Q: The target is an HTH gntR-type domain-containing protein from Mycoplasmatota, possibly just one domain of it: MRIKSHIEHLIHAGAFLEGEALPSVRKIALDMGVNPNTVMKSYQSLERDGLIEIIPKKGAFVKSFQSINHPKLKELDSIINQLKLDYSSDDIIKYIQSLLGGNKK

The starting design is an 81-residue minibinder: MDYAEKMFRGLELDVRELEEKSGEKAEEKKKAGEEYAREAYALYERYLELRRNYGEDSEEAARVLRELMRAVDFFLDAVNQ

The two are predicted to dock like this:
Amino acid sequence: MRIKSHIEHLIHAGAFLEGEALPSVRKIALDMGVNPNTVMKSYQSLERDGLIEIIPKKGAFVKSFQSINHPKLKELDSIINQLKLDYSSDDIIKYIQSLLGGNKK
Amino acid sequence: MDYAEKMFRGLELDVRELEEKSGEKAEEKKKAGEEYAREAYALYERYLELRRNYGEDSEEAARVLRELMRAVDFFLDAVNQ
């Protein structure tokens, strides 16, 4: 019954890949026995969150995080690769988590 | 690939991630989700059988797919406690 959170999880886990089509709203609604409007609201929420793109008459597709064209992300990639020469991945992860406000999760 | 296959793939990835972790907390999460993961694996096999026998749009397959979704939901709730 939690279609949005399931699809969000599948995207983050890597089960849905960049550019991959999600199942049609009608297919999910039929299979799950739920109102198509409920499924559409879930898809629209995912689109607002930037996880998918709904293209009329074509379907819903997973967006890349890198479809956010931000040059700082490319700089971050370079910096991380340099840090890995001197620090373990675990140490780098701990430091980044510290910068983002700690490890609440 | 259909929604059932995606749910199963996601479950495999979740279980693999839990198995790669160590520590008391990781073992508690593995134990909490173990029964639900086994149930979901069995339901996915049953879904494939029903899809093969009755078709992917059949009510028989859809019923098991809804059970699979419920089992995956319980798994996620259990391991994200």
């Amino acid at each position: 019954m939690r279609i949005k959170s399931h699809i969000e999880h599948l995207i983050h886990a890597g089960a849905f890949l960049e550019g991959e089509a999600l199942p049609s709203v009608r297919k999910i609604a039929l299979d799950m026995g739920v109102n198509p409007n409920t499924v559409m609201k879930s898809y629209q929420s995912l689109e607002r969150d930037g996880l998918i793109e709904i293209i009329p008459k074509k379907g819903a597709f997973v967006k890349s995080f890198q479809s956010i064209n931000h040059p700082k992300l490319k700089e971050l990639d370079s910096i991380i690769n340099q840090l890995k020469l001197d620090y373990s991945s675990d140490d780098i992860i701990k430091y980044i988590q510290s910068l983002l406000g700690g490890n609440k999760k | 690939m259909d929604y059932a296959e995606k749910m199963f793939r996601g479950l495999e990835l979740d279980v693999r991630e839990l198995e790669e972790k160590s520590g008391e907390k990781a073992e508690e999460k593995k134990k909490a989700g173990e029964e639900y993961a086994r149930e979901a694996y069995a339901l996915y096999e049953r879904y494939l059988e029903l899809r093969r026998n009755y078709g992917e749009d059949s009510e028989e397959a859809a019923r098991v797919l809804r059970e699979l979704m419920r089992a995956v939901d319980f798994f996620l709730d259990a391991v994200n406690q």

Where do they meet?

A: The binder's first and third helices lie against two helical stretches of the target, one bearing His6 and His9, the other Lys27, Asp31 and Met32. Helix 1 also reaches the target loop containing Ala15, Phe16 and Glu20. All structures and binding effects here are computed, and only experiments could confirm them.

Q: The mutations are all in the binder. What does Leu13Trp + Leu65Arg do in the first round?

A: Predicted affinity falls, so the starting sequence remains the working design. Leu13 in helix 1 rests on target Ala13 and Gly14, and Leu65 in helix 3 on target Asp31 and Met32. The variant has no reliable binding geometry. Added bulk or charge may be responsible, but the two cannot be separated.

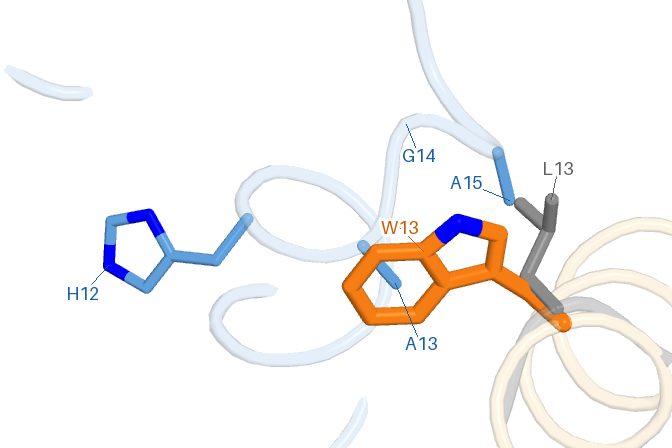
Leu13Trp is overlaid on the earlier pose, with the old side chain gray, the new one orange and target His12, Ala13, Gly14 and Ala15 blue. In every panel, a dashed line is a polar contact in that particular model; the text follows the consensus of the predictions, so the two can differ.

Q: What about Asp14Asn + Asp73Asn?

A: This is expected to be a much weaker binder, and it is dropped. Asp14 in helix 1 hydrogen-bonds to target His9, while Asp73 in helix 3 bonds to target His6 and forms a salt bridge with target Arg2. Asparagine keeps the shape but removes the charge, so lost attraction is plausible, although the new contacts are uncertain.

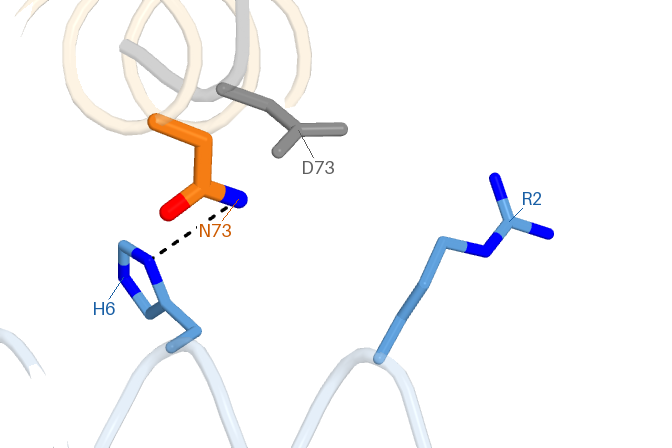
Asp73Asn is shown with target Arg2 and His6.

Q: How does Tyr3Phe + Ala62Leu fare?

A: It outperforms the working design in silico and replaces it. In helix 1, Tyr3 touches target Ile7 and Pro23, whereas Phe3 settles against target Pro23, Ile28 and Met32, a nonpolar patch that probably suits a ring without a hydroxyl. In helix 3, Leu62 leans on target Asp31, which alanine only grazes. Either mutation could contribute.

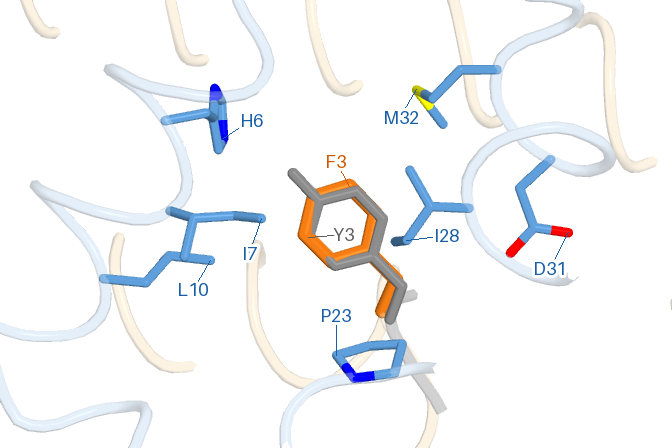
Tyr3Phe appears among target Ile7, Pro23, Ile28 and Met32.

Q: And Leu13Tyr + Asp77Trp?

A: The predicted effect is strongly negative, and neither is kept. Leu13 contacts target Gly14, and Asp77 in helix 3 pairs with target Arg2. Tryptophan cannot replace that salt bridge, and both rings need extra room, but the variant's placement is too uncertain to identify the cause.

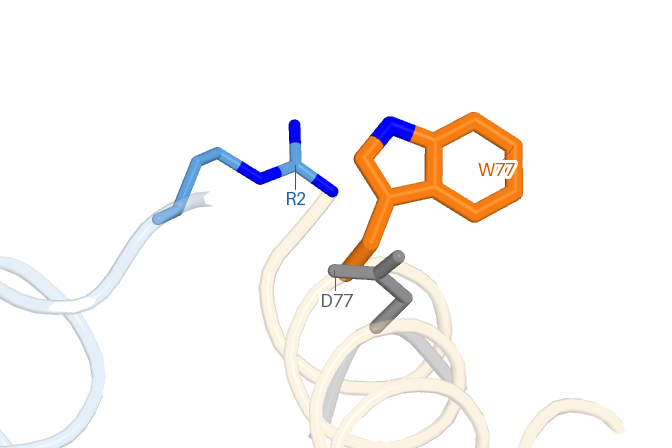
Asp77Trp is drawn beside target Arg2.

Q: What happens with Met69Ser alone?

A: Predicted affinity is essentially unchanged, and the working design keeps methionine. From helix 3, Met69 reaches target Met1, Ile3, His6 and Met32, while serine merely brushes that surface. The long side chain apparently contributes less than its contacts suggest.

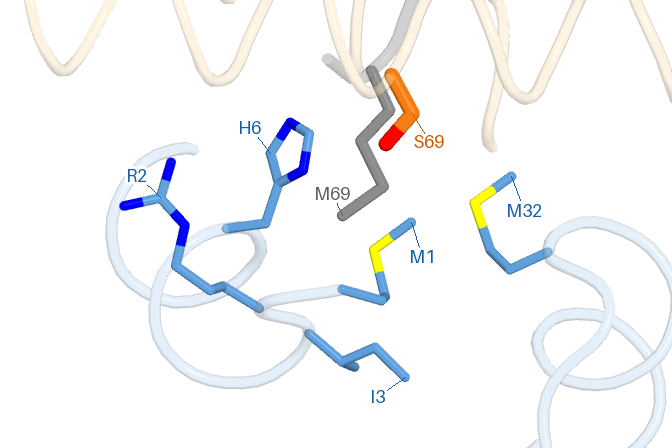
Met69Ser is shown with target Met1, Ile3, His6 and Met32.

Q: What does Leu13Trp + Asp73Glu give?

A: The modelled interaction gets weaker, so both are set aside. Trp13 touches target Ala13 instead of Gly14. Glu73 retains the links to target Arg2 and His6 and adds a hydrogen bond to that arginine's backbone. Elsewhere, binder Met7 and Arg9 lose contacts while Phe3 and Lys6 gain some. These mixed changes do not clearly explain the decline.

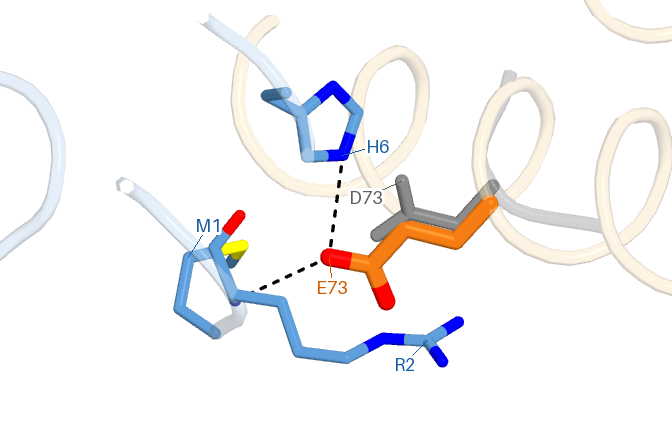
Asp73Glu appears with target Met1, Arg2 and His6.

Q: How about Leu76Phe?

A: Predicted affinity rises, and the mutation is carried forward. Leu76 in helix 3 contacts target His9, and phenylalanine reaches target Leu10 as well. The broader ring probably covers this helix face better, outweighing losses such as the hydrogen bond from binder Asp14 to target His9.

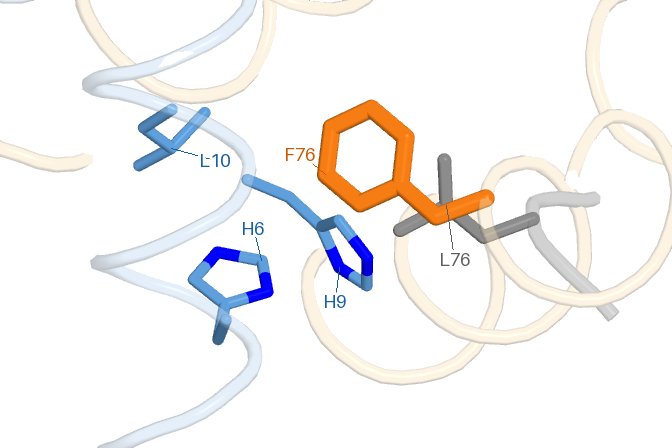
Leu76Phe is drawn with target His6, His9 and Leu10.

Q: The next round is Leu65Ala + Asp73Ser. What follows?

A: The variant is expected to be a stronger binder and becomes the working design. Ala65 gives up leucine's steady contact with target Asp31 and Met32. Ser73 hydrogen-bonds to target Arg2 and His6, whereas Asp73 at this stage holds only the histidine. Binder Phe3 also shifts toward target Ile7 and Leu10. Smaller side chains may let the helices settle differently, though neither mutation can be credited alone.

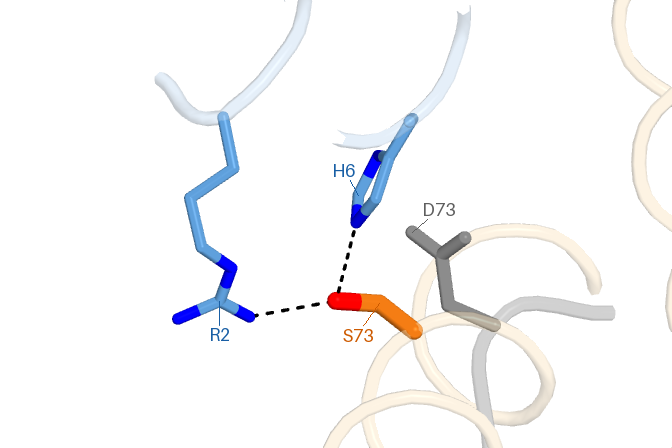
Asp73Ser is shown beside target Arg2 and His6.

Q: What is the effect of Lys6Arg + Met7Gln?

A: Predicted affinity falls sharply, and the pair is discarded. In helix 1, Lys6 bonds to the backbone of target Ala15, lies against target Phe16 and forms a salt bridge with target Glu20. Met7 touches target His6. No dependable pose emerges for the variant. Arginine preserves the charge, but its wider tip may fit that loop poorly.

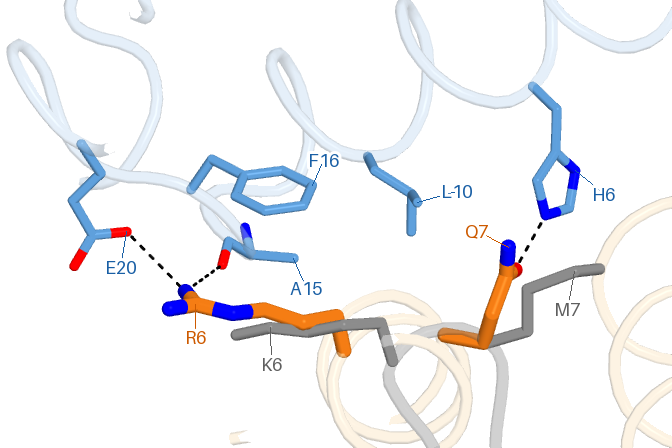
Lys6Arg + Met7Gln appears with target His6, Leu10, Ala15, Phe16 and Glu20.

Q: And Lys6Tyr + Met69Ala?

A: It underperforms badly in silico and is not adopted. Tyr6 lies along the target loop and hydrogen-bonds to its Glu20, but lysine's salt bridge and backbone bond are gone. Ala69 still touches target Met32, as methionine does. Since shortening position 69 is neutral in an earlier round, losing lysine is the likelier cause.

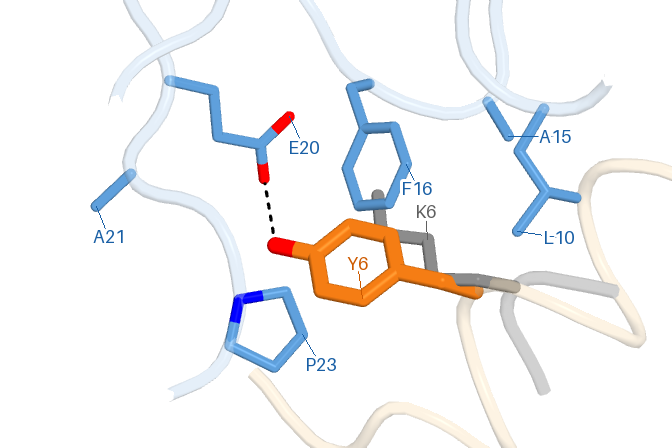
Lys6Tyr is drawn with target Ala15, Phe16, Glu20 and Pro23.

Q: What comes of Asp2Glu + Glu56Leu?

A: The modelled interaction gets much weaker, so the working design stands. Both positions are in binder loops. Asp2 hardly reaches the target, while Glu2 pairs with target Lys27 but approaches the like-charged target Asp31. Leu56 loses glutamate's salt bridge to that lysine, and binder Asp57 loses its own too. The new pairing seems a poor substitute.

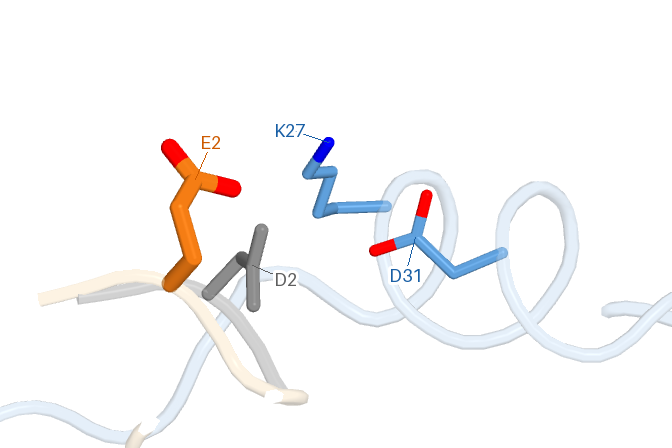
Asp2Glu is shown near target Lys27 and Asp31.

Q: How does Met7Gln + Met69Ser do?

A: The predicted effect is positive, and both join the working design. Where Met7 simply touches target His6, Gln7 hydrogen-bonds to it and contacts target Leu10. Ser69 stays against target Met32 and adds a bond to the backbone of target Asp31. These polar links may explain the gain. Both mutations appear in earlier rounds without benefit, so the surrounding sequence seems to matter, and Lys6Arg now looks the likelier culprit in its pair.

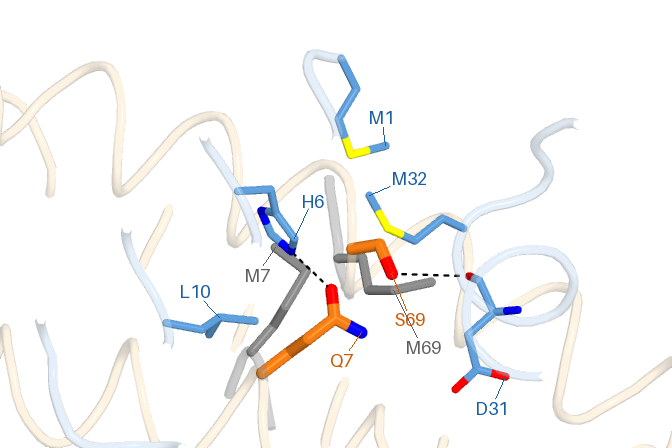
Met7Gln + Met69Ser appears with target His6, Leu10, Asp31 and Met32.

Q: What does Phe3Tyr do at this point?

A: Predicted affinity falls steeply, and phenylalanine stays. The ring loses target Ile7, Leu10 and Lys27 while keeping its other neighbors, and binder Gln7 loses its bond to target His6. Only a hydroxyl has been added, which suggests that this largely nonpolar pocket accommodates it poorly.

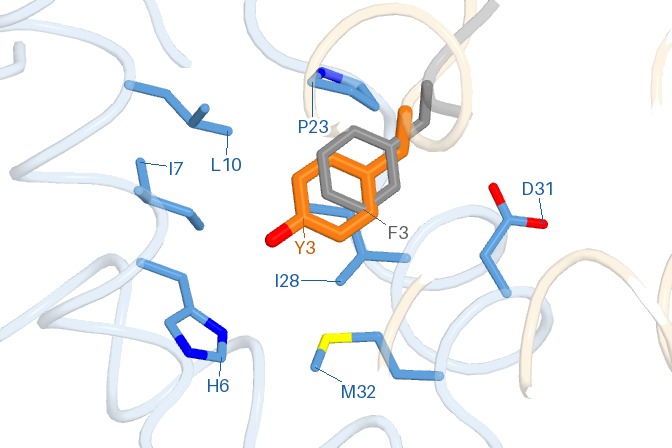
Phe3Tyr is drawn among target Ile7, Leu10, Pro23, Ile28 and Met32.

Q: What about Gln7His + Arg66Phe?

A: A far weaker binder is expected, and neither is retained. Gln7 contacts target His6 and Leu10. Arg66 in helix 3 lies against target Met32 and Gly33, with a hydrogen bond between its backbone and that of target Asp31. Rigid rings might fit worse than these flexible side chains, but without a trustworthy pose that remains conjecture.

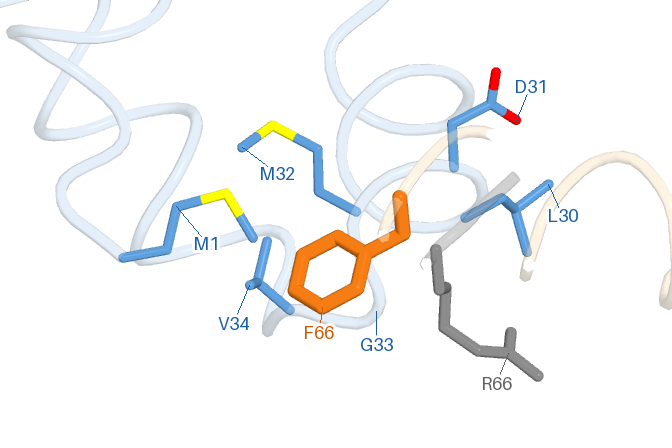
Arg66Phe is overlaid on the earlier pose beside target Asp31, Met32 and Gly33.

Q: And Lys21Arg + Arg70His?

A: The predicted effect is about neutral, leaving the working design as it is. Lys21, in a binder loop, only skims target Asn103 and Lys104, and arginine finds no lasting contact. Neither side chain at position 70 in helix 3 steadily engages the target, which probably explains the indifference.

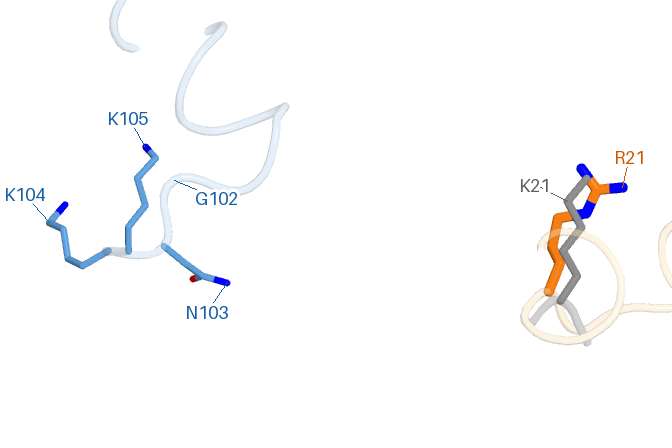
Lys21Arg is shown with target Asn103 and Lys104.

Q: How does Gly10Trp fare?

A: It underperforms by a wide margin in silico and is rejected. Gly10 in helix 1 makes only glancing contact with target Leu10, Ala13 and Ala15. Tryptophan presses against these, reaches target Gly14 and Leu85, and bonds to the backbone of target Ala13. However, binder Phe3, Leu13 and Ala65 lose contacts, so the large ring may disturb the wider fit.

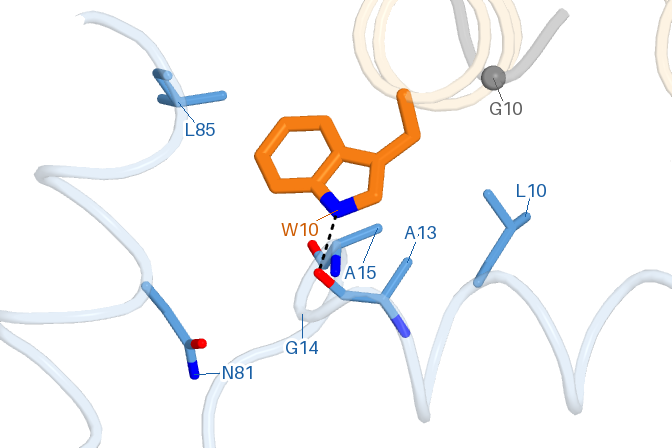
Gly10Trp appears with target Leu10, Ala13, Gly14, Ala15 and Leu85.

Q: Which design is best overall?

A: The one carrying Tyr3Phe + Met7Gln + Ala62Leu + Leu65Ala + Met69Ser + Asp73Ser + Leu76Phe. It is expected to be a far stronger binder than the start, and its interface is modelled with confidence.

Its sequence is: MDFAEKQFRGLELDVRELEEKSGEKAEEKKKAGEEYAREAYALYERYLELRRNYGEDSEEALRVARELSRAVSFFFDAVNQ

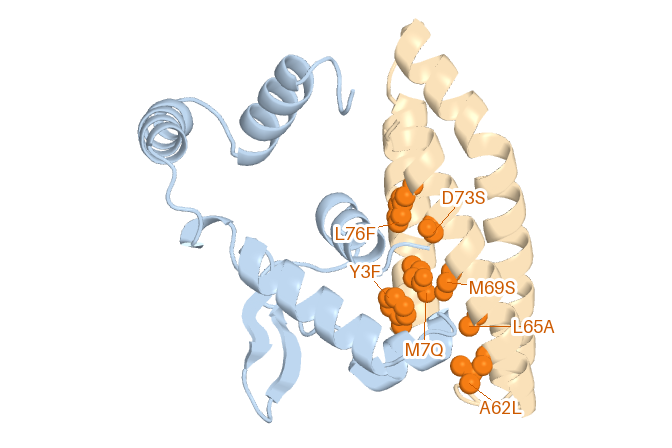
The whole complex shows the target in pale blue and the binder in pale orange, with side chains that differ from the start as orange spheres.

Q: What does this target want from a binder?

A: The predictions favor phenylalanine at binder position 3, in the pocket around target Ile7, Ile28 and Met32, and at 76, against target His9 and Leu10. They also favor keeping Lys6 at the target's Glu20 loop and acidic residues at 56 and 57 near target Lys27, although that evidence comes from paired mutations. The same caution applies to hydrogen-bonding Gln7 and Ser69, nonpolar Leu62, and small residues at 65 and 73.

They disfavor a ring hydroxyl at binder position 3 and tryptophan in place of Gly10, and every pair with a large aromatic residue at 13 underperforms in silico. Added contact appears useful only when the rest of the binder can still sit well against the target.